The target is a hydrolase of the HIT (histidine triad) family. Its binding site combines a short strand, neighbouring loops and helical surfaces, with hydrophobic side chains lying beside charged ones. All structures and binding effects described here come from computation and would have to be confirmed by experiment.

Target sequence: MDCFGCRLANHMEETNVVFEDEYITCILDIDPLNEGHTLILPKIHYKEPEEIDESTMKAINKASVMISRALKAIYNPDGITIMQNGGIFNDLGHYHMHVFPRYKDDGFGWIEPEKPSIKDLKQVKSRITEGLTKLK

Starting antibody Fv: VH: EVKLDETGGGLVQPGRPMKLSCVASGFDFNIYPMNWVRQSPEKGLEWVAQIDPVILLYETYYSDSVKGRFTISRDDSKSSVYLQMNNLRAEDMGIYYCTSYIANNSYWGQGTLVTVSA VL: DVVMTQTPLSLPVSLGDQASISCRSSQSLVDDKGNHLLHWYLQKPGQSPKLLIYKVSERLSGVPDRFSGSGSGTDFTLKISRVEAEDLGVYFCSQLRDHLRTFGGGTKLEIK

The two are predicted to dock like this:
């Protein structure tokens, strides 16, 4: 299979698996942001969250909660970050969810872009709700 | 190298209990859900129960046909999964396999025969 | 509950023939793109079932390319392009939705 994410999820690459079932494979990230950084990958090639079937998404969500609990118990961190990137920001091209412990001053955080923003939230709300109505 | 070895089957009278065991080796038992599946001539293959690993809090699931009568459990220190079967019925007769889905393969033991007869 | 129905129940063949086995689910296994956890097993006499094909069409390592799986939704097919003696036995399909696994009734592939 051509997708590296598929190979990771389906045992075609050497990985450190912490959980597997028929829906997902959970592996340790080899370039962790903090120790214990875990990736949750569906076994089916999905790119974006809206593509994912309900059973697989349930499995991903349950695993994210339980891994978060495990990381808290093991590392006693200041918090847990759960994140995913989509589109061009998904460097793997296969959906994956990151779960990792966080500490004060650990160097991870938002890099705030310099951009003007639209401040009228009522107009923003209207655009979103009208857009959602058109999807019906 | 993956091995699943079921024991504990035999002849049992209706209404009596029986406990099955399955010892696993050749893989990291602690991270995989474990299942019991039974096979009979009349009903074929039937899933019976599942127990999740510790990261999913050992959550258990049962088919409707056994719910309330059977209990699945595991002991990670012994790499073992168990099926406590209470109030056995004739319809529970069959070969019981422990199974797990490991690295996109479905592994099954050799099975242990449960015979329910008066 | 998802019921899996296999046809035929018995499939007599001559060696070298093509075989085709059908598996039909009572509900769509497609919740969009997803619950394609449809597997095919072979159980040879005196043995436990062995997985041949997972996720509809993916052959396990060591399974000959004369085996192919296809289908979607409610209808799935296992084909064997040239039956060999080692292919004889009972074929089962299975599906998994969440934690609920159900199996087809089996198709016995046997020599005429």
């Amino acid at each position: 299979m051509d997708c590296f994410g598929c190979r990771l999820a389906n045992h075609m690459e050497e990985t450190n698996v912490v959980f597997e079932d028929e829906y997902i494979t959970c592996i340790l990230d080899i370039d962790p942001l903090n120790e214990g950084h875990t990736l949750i990958l569906p076994k089916i090639h999905y790119k974006e969250p809206e593509e994912i079937d309900e059973s697989t998404m349930k499995a991903i969500n349950k695993a994210s909660v339980m891994i978060s609990r495990a990381l808290k118990a093991i590392y006693n961190p200041d918090g847990i970050t759960i994140m995913q990137n989509g589109g061009i920001f998904n460097d793997l091209g296969h959906y994956h969810m990151h779960v990792f412990p966080r500490y004060k001053d650990d160097g991870f955080g938002w890099i705030e872009p310099e951009k003007p923003s639209i401040k009228d939230l009522k107009q923003v709300k209207s655009r979103i709700t009208e857009g959602l109505t058109k999807l019906k | 190298e993956v091995k699943l070895d079921e024991t504990g089957g035999g002849l049992v009278q209706p209404g009596r209990p029986m406990k099955l065991s399955c010892v696993a080796s050749g893989f990291d038992f602690n991270i995989y859900p474990m299942n019991w599946v039974r096979q009979s001539p009349e009903k074929g293959l039937e899933w019976v129960a599942q127990i999740d690993p510790v990261i999913l809090l050992y959550e258990t699931y049962y088919s409707d046909s056994v719910k309330g009568r059977f209990t699945i459990s595991r002991d990670d220190s012994k790499s073992s999964v168990y099926l406590q079967m209470n109030n056995l019925r004739a319809e529970d007769m069959g070969i019981y396999y422990c199974t797990s889905y490991i690295a996109n393969n479905s592994y099954w033991g050799q099975g242990t025969l449960v015979t329910v007869s008066a | 509950d998802v019921v899996m129905t296999q046809t035929p129940l018995s499939l007599p063949v001559s060696l070298g023939d093509q075989a085709s086995i059908s598996c039909r689910s009572s509900q769509s296994l497609v919740d969009d793109k997803g619950n394609h956890l449809l597997h095919w097993y072979l159980q040879k006499p005196g043995q436990s079932p062995k997985l041949l094909i997972y996720k509809v069409s993916e052959r396990l390592s060591g399974v000959p390319d004369r085996f192919s799986g296809s289908g979607s939704g409610t209808d799935f097919t296992l084909k064997i392009s040239r039956v060999e003696a080692e292919d004889l036995g009972v074929y089962f399909c299975s599906q998994l939705r969440d934690h609920l696994r159900t199996f087809g009734g089996g198709t016995k592939l046997e020599i005429k």

Numbering is sequential along each chain. Antibody residues carry the label VH or VL, and unlabelled residues belong to the target. At the outset, CDR-H2 covers F19 and M66, CDR-H3 reaches N10, H11, E20 and K43, and the light chain meets E22 and Y23.

The first candidate combines VH N104->L with VL L96->E and ranks far lower than the starting design. VH N104, in CDR-H3, hydrogen-bonds to N10 and K43, which a leucine side chain cannot do. VL L96, in CDR-L3, packs against E22 and Y23, so glutamate there risks charge repulsion. No reliable complex is predicted, leaving both explanations as inferences.

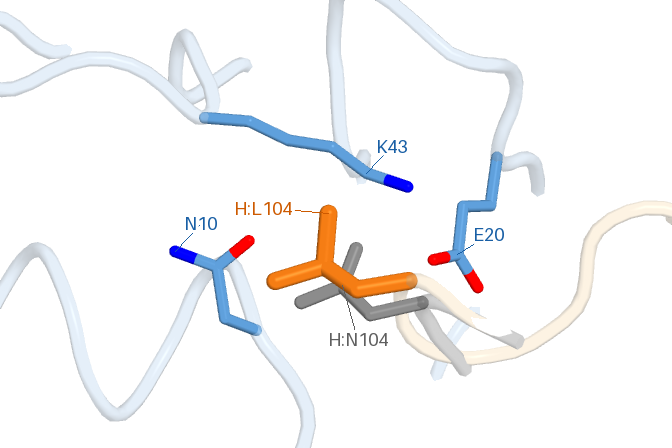
VH N104->L near N10, E20 and K43, with the old side chain in gray, the new one in orange and target residues in blue. Only one of the repeated predictions is pictured each time, with dashes for its possible hydrogen bonds; the discussion ignores those that don't recur across predictions.

Pairing VH Y101->W with VL R101->V also scores far below the start. The CDR-H3 tyrosine rests on E22, while the CDR-L3 arginine forms a salt bridge with it. Valine cannot supply that charge and tryptophan may be too bulky, although the binding geometry is too uncertain to tell.

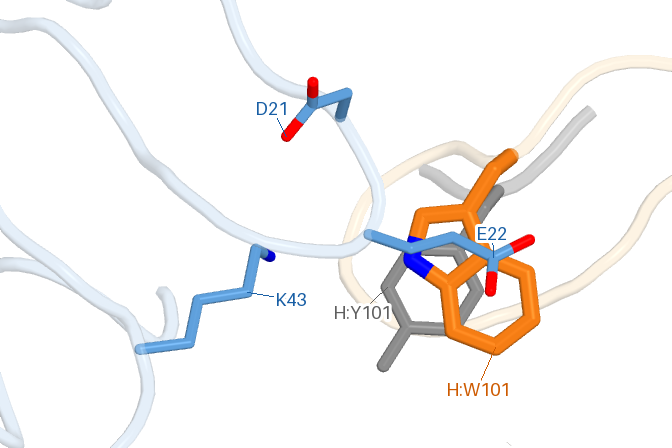
VH Y101->W near D21, E22 and K43.

With VH L56->F and VH I102->V, the design ranks far higher, and both mutations are carried forward. The CDR-H2 phenylalanine keeps leucine's contacts with F19, K62 and M66 and adds A63, while neighbouring VH I55 reaches A70. VH 102 only grazes E20 in either form, so fuller coverage of the hydrophobic patch is the likelier cause.

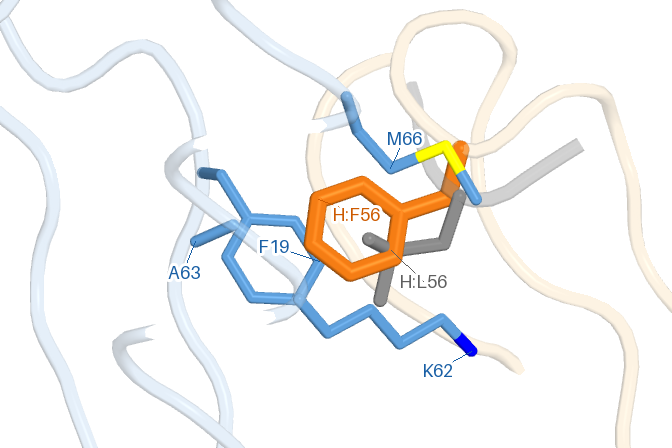
VH L56->F among F19, K62, A63 and M66.

VH N104->Q together with VL R101->H is expected to hurt greatly. Glutamine retains the amide but is longer, and it merely leans on N10, without the hydrogen bonds to N10 and K43. Histidine, shorter than arginine and mostly uncharged, loses the E22 salt bridge. A new contact between VL K33 and I52 apparently cannot compensate.

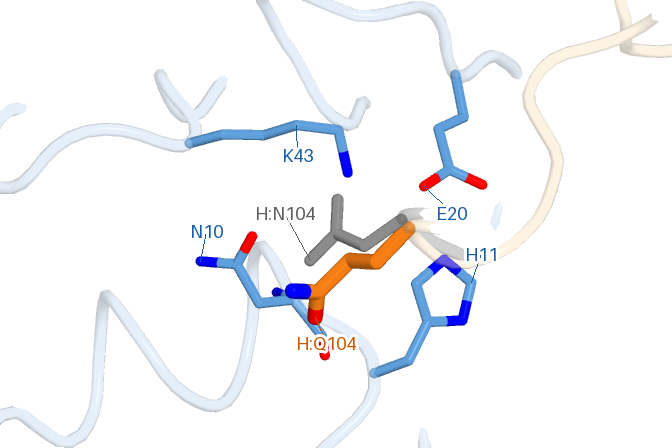
VH N104->Q near N10, H11, E20 and K43.

The candidate carrying VH I55->E and VH V102->G falls far below the best design so far. VH I55 lies against F19 and A70, a nonpolar setting in which a carboxylate would be costly to bury. Glycine may also loosen CDR-H3. The model finds no dependable arrangement in which to examine either idea.

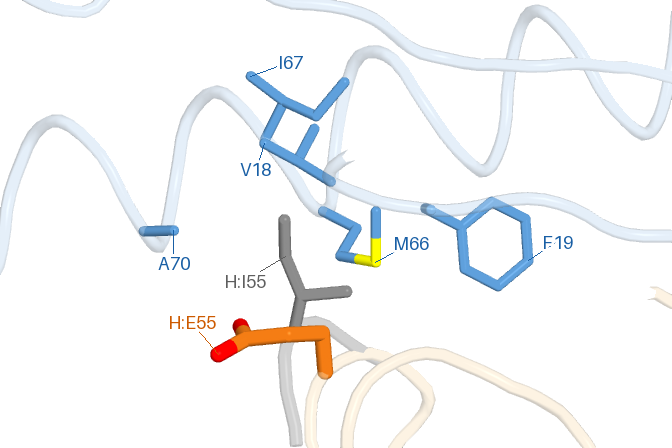
VH I55->E near F19, M66, I67 and A70.

Combining VH I31->V with the reversion VH F56->L gives a lower rank. The CDR-H1 valine still touches V17 and V18, but leucine gives up K62 and A63, and VH I55 shifts from F19 and A70 to V18. This supports a role for the aromatic ring, though the accompanying mutation prevents a clean test.

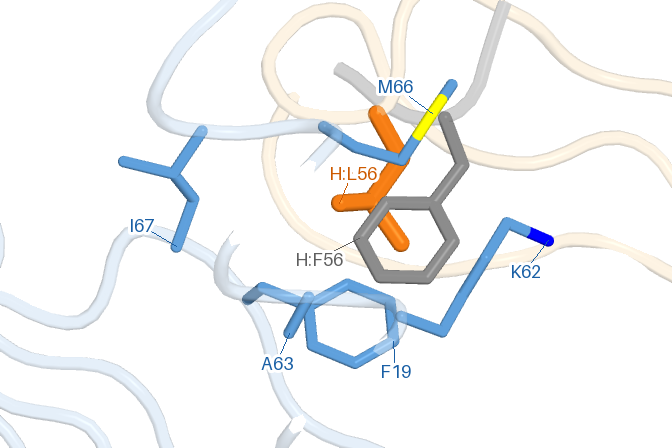
VH F56->L near F19, K62, A63 and M66.

VH I55->L with VH Y101->F scores above the best design so far and replaces it. Leucine keeps F19 and exchanges A70 for M66 and I67, perhaps because its branching fits the helix better. Phenylalanine sits on D21 and E22 as tyrosine does, suggesting that the hydroxyl is dispensable. The gain comes despite a lost salt bridge between VH D52 and K62.

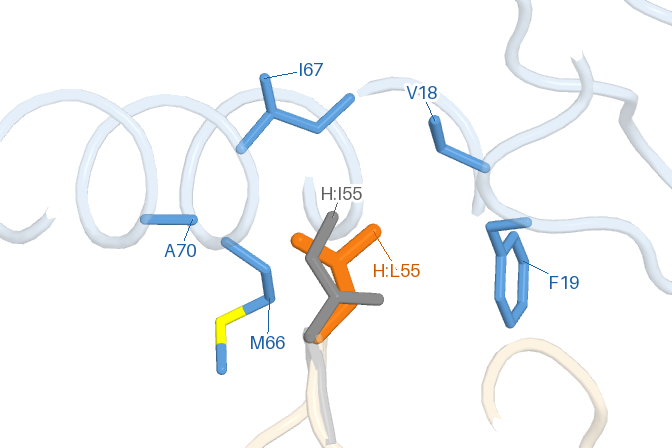
VH I55->L near F19, M66, I67 and A70.

Introducing VH Y32->R and VL L96->V leaves the ranking about level, and neither is kept. In CDR-H1, arginine replaces tyrosine's hydrogen bond and packing at E20 with a salt bridge. Valine still packs against E22 and Y23, though a backbone hydrogen bond to Y23 disappears. The new contacts seem roughly to balance the old.

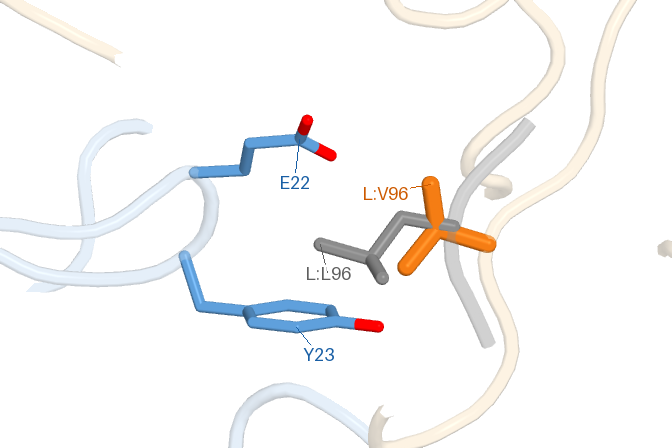
VL L96->V beside E22 and Y23.

VH D52->G and VL L60->A, in CDR-H2 and CDR-L2, likewise make little difference and are set aside. Neither position holds a stable target contact before or after mutation, which is consistent with the result.

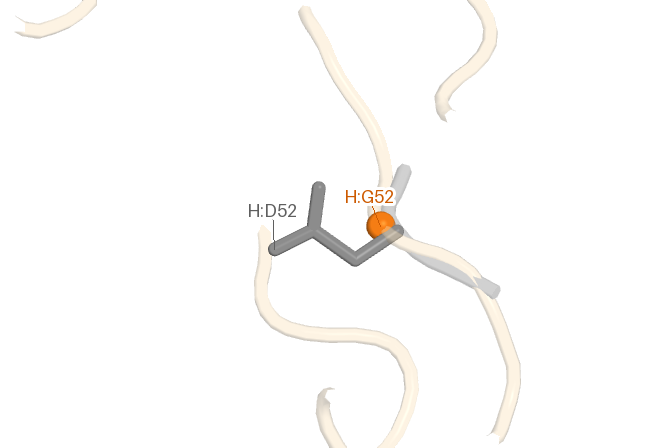
VH D52->G, with no target residue close enough to be drawn.

The CDR-L1 pair VL V30->S and VL H36->T scores about the same as the best design so far, which stands. Serine loses valine's packing on D53, and VL 36 stays clear of the target. Nearby VL N35 gains hydrogen bonds to D53 and T56, possibly offsetting the loss.

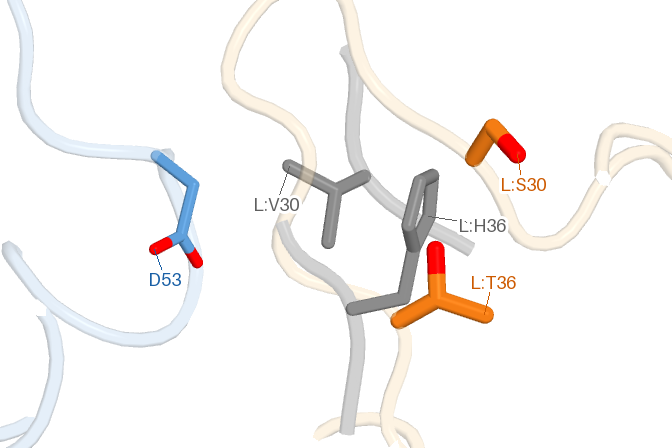
VL V30->S and VL H36->T, shown with D53.

VH P33->A with VH A103->S is expected neither to help nor to hurt, and is not adopted. Alanine in CDR-H1 loses proline's contact with F19. Serine in CDR-H3 preserves both the packing on H11 and the hydrogen bond to E20, which uses the backbone and so needs no particular side chain.

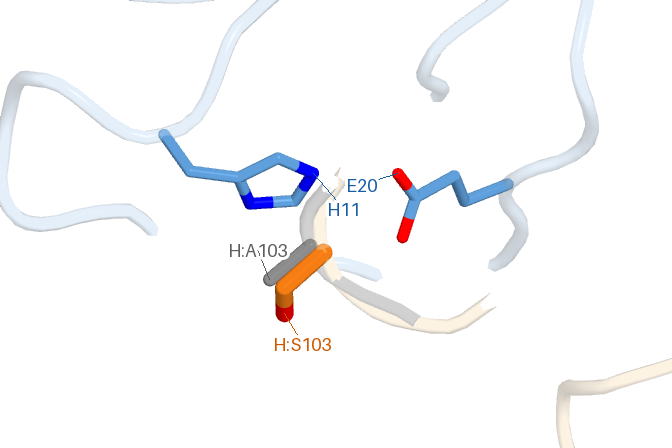
VH A103->S beside H11 and E20.

A candidate with VH Y32->M and VH F101->L ranks lower. Methionine loses the hydrogen bond to E20, and leucine only brushes E22, where the ring covers both D21 and E22. VH A103 also loses its hold on H11 and E20. Although VH V102 gains packing on E20 and D21, the pair appears to unsettle the fit along this acidic stretch.

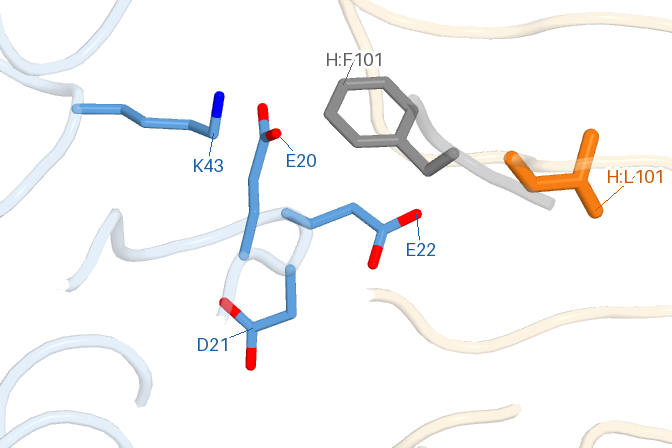
VH F101->L near E20, D21 and E22.

VH P33->N, joined by VH D52->G, is expected to help, and this candidate becomes the best design so far. The contacts do not explain why: asparagine only skims F19 and D21, glycine stays away from the target, and VL D31 and VL D32 approach the like-charged D53. The earlier neutral result involving VH D52->G points toward the asparagine or the combination, without isolating either.

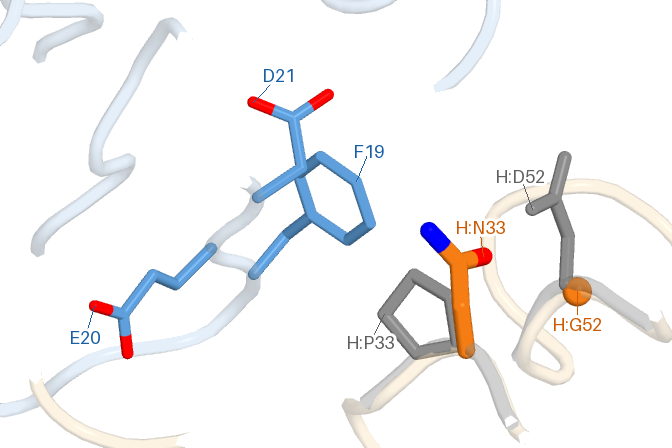
VH P33->N and VH D52->G, shown with F19, E20 and D21.

With VH F56->E and VH N104->D, the design ranks far lower. Glutamate retains only F19 from the ring's contacts and forms no salt bridge with K62. Aspartate does pair with K43, but it loses the hydrogen bonds to N10 and E20 and brings negative charge close to E20. Lost packing and repulsion may both contribute.

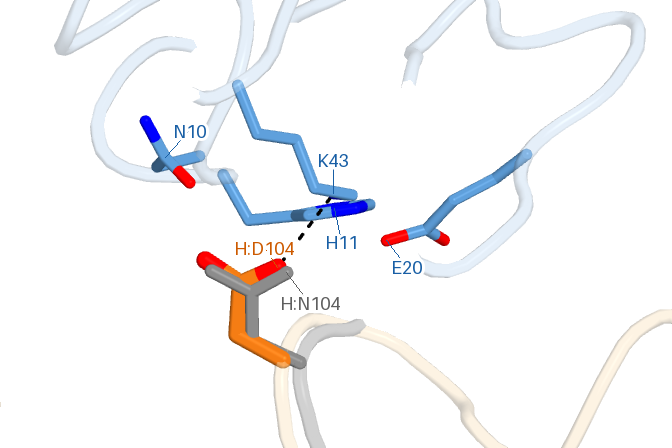
VH N104->D near N10, E20 and K43.

VH F56->I combined with VL K55->S scores far below the best design so far. Isoleucine reaches F19 and M66 but misses K62 and A63, much as leucine does in the reversion. In CDR-L2, serine removes lysine's faint contact with K43 and I44, and VH N104 loses its backbone hydrogen bond to E20. Hydrophobicity alone seems insufficient at VH 56.

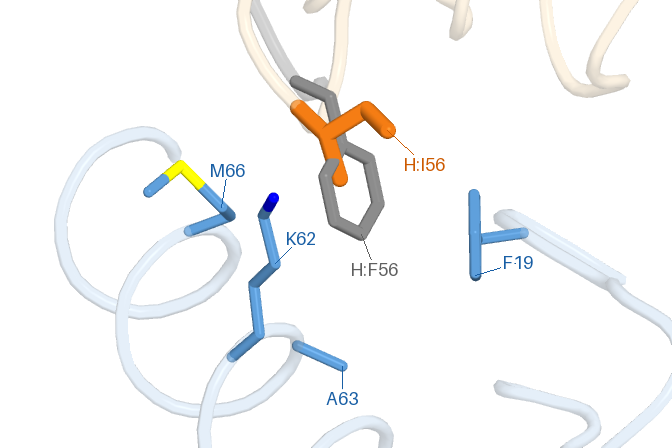
VH F56->I near F19, K62, A63 and M66.

The best design overall carries VH P33->N, D52->G, I55->L, L56->F, Y101->F and I102->V, with the light chain unchanged. It ranks far higher than the start, and its interface is predicted with confidence.

Final design: VH: EVKLDETGGGLVQPGRPMKLSCVASGFDFNIYNMNWVRQSPEKGLEWVAQIGPVLFLYETYYSDSVKGRFTISRDDSKSSVYLQMNNLRAEDMGIYYCTSFVANNSYWGQGTLVTVSA VL: DVVMTQTPLSLPVSLGDQASISCRSSQSLVDDKGNHLLHWYLQKPGQSPKLLIYKVSERLSGVPDRFSGSGSGTDFTLKISRVEAEDLGVYFCSQLRDHLRTFGGGTKLEIK

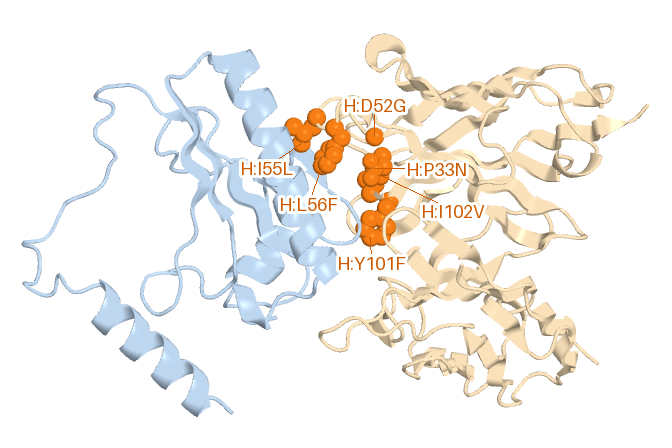
The final complex, with the target in pale blue, the antibody in pale orange and side chains that differ from the start as orange spheres.

Because the mutations come in pairs, preferences at single positions remain inferences. The predictions favor a hydrophobic CDR-H2 over F19 and the helix bearing K62, A63, M66 and I67, with leucine at VH 55 and phenylalanine at VH 56. Along E20 to E22, they favor a hydrogen-bond donor at VH 32, a single aromatic ring at VH 101 and the salt bridge from VL R101. VH 104 is best served by asparagine, whose short, neutral amide meets both N10 and K43, while VL 96 suits a nonpolar side chain against Y23. Salt bridges from VH E59 to K62 and from VL D98 to K58 complete the modelled interface, although neither position is varied. The changes to avoid are acidic residues at VH 55, VH 56, VH 104 or VL 96, aliphatic replacements for the rings at VH 56 and VH 101, tryptophan at VH 101, and loss of the positive charge facing E22.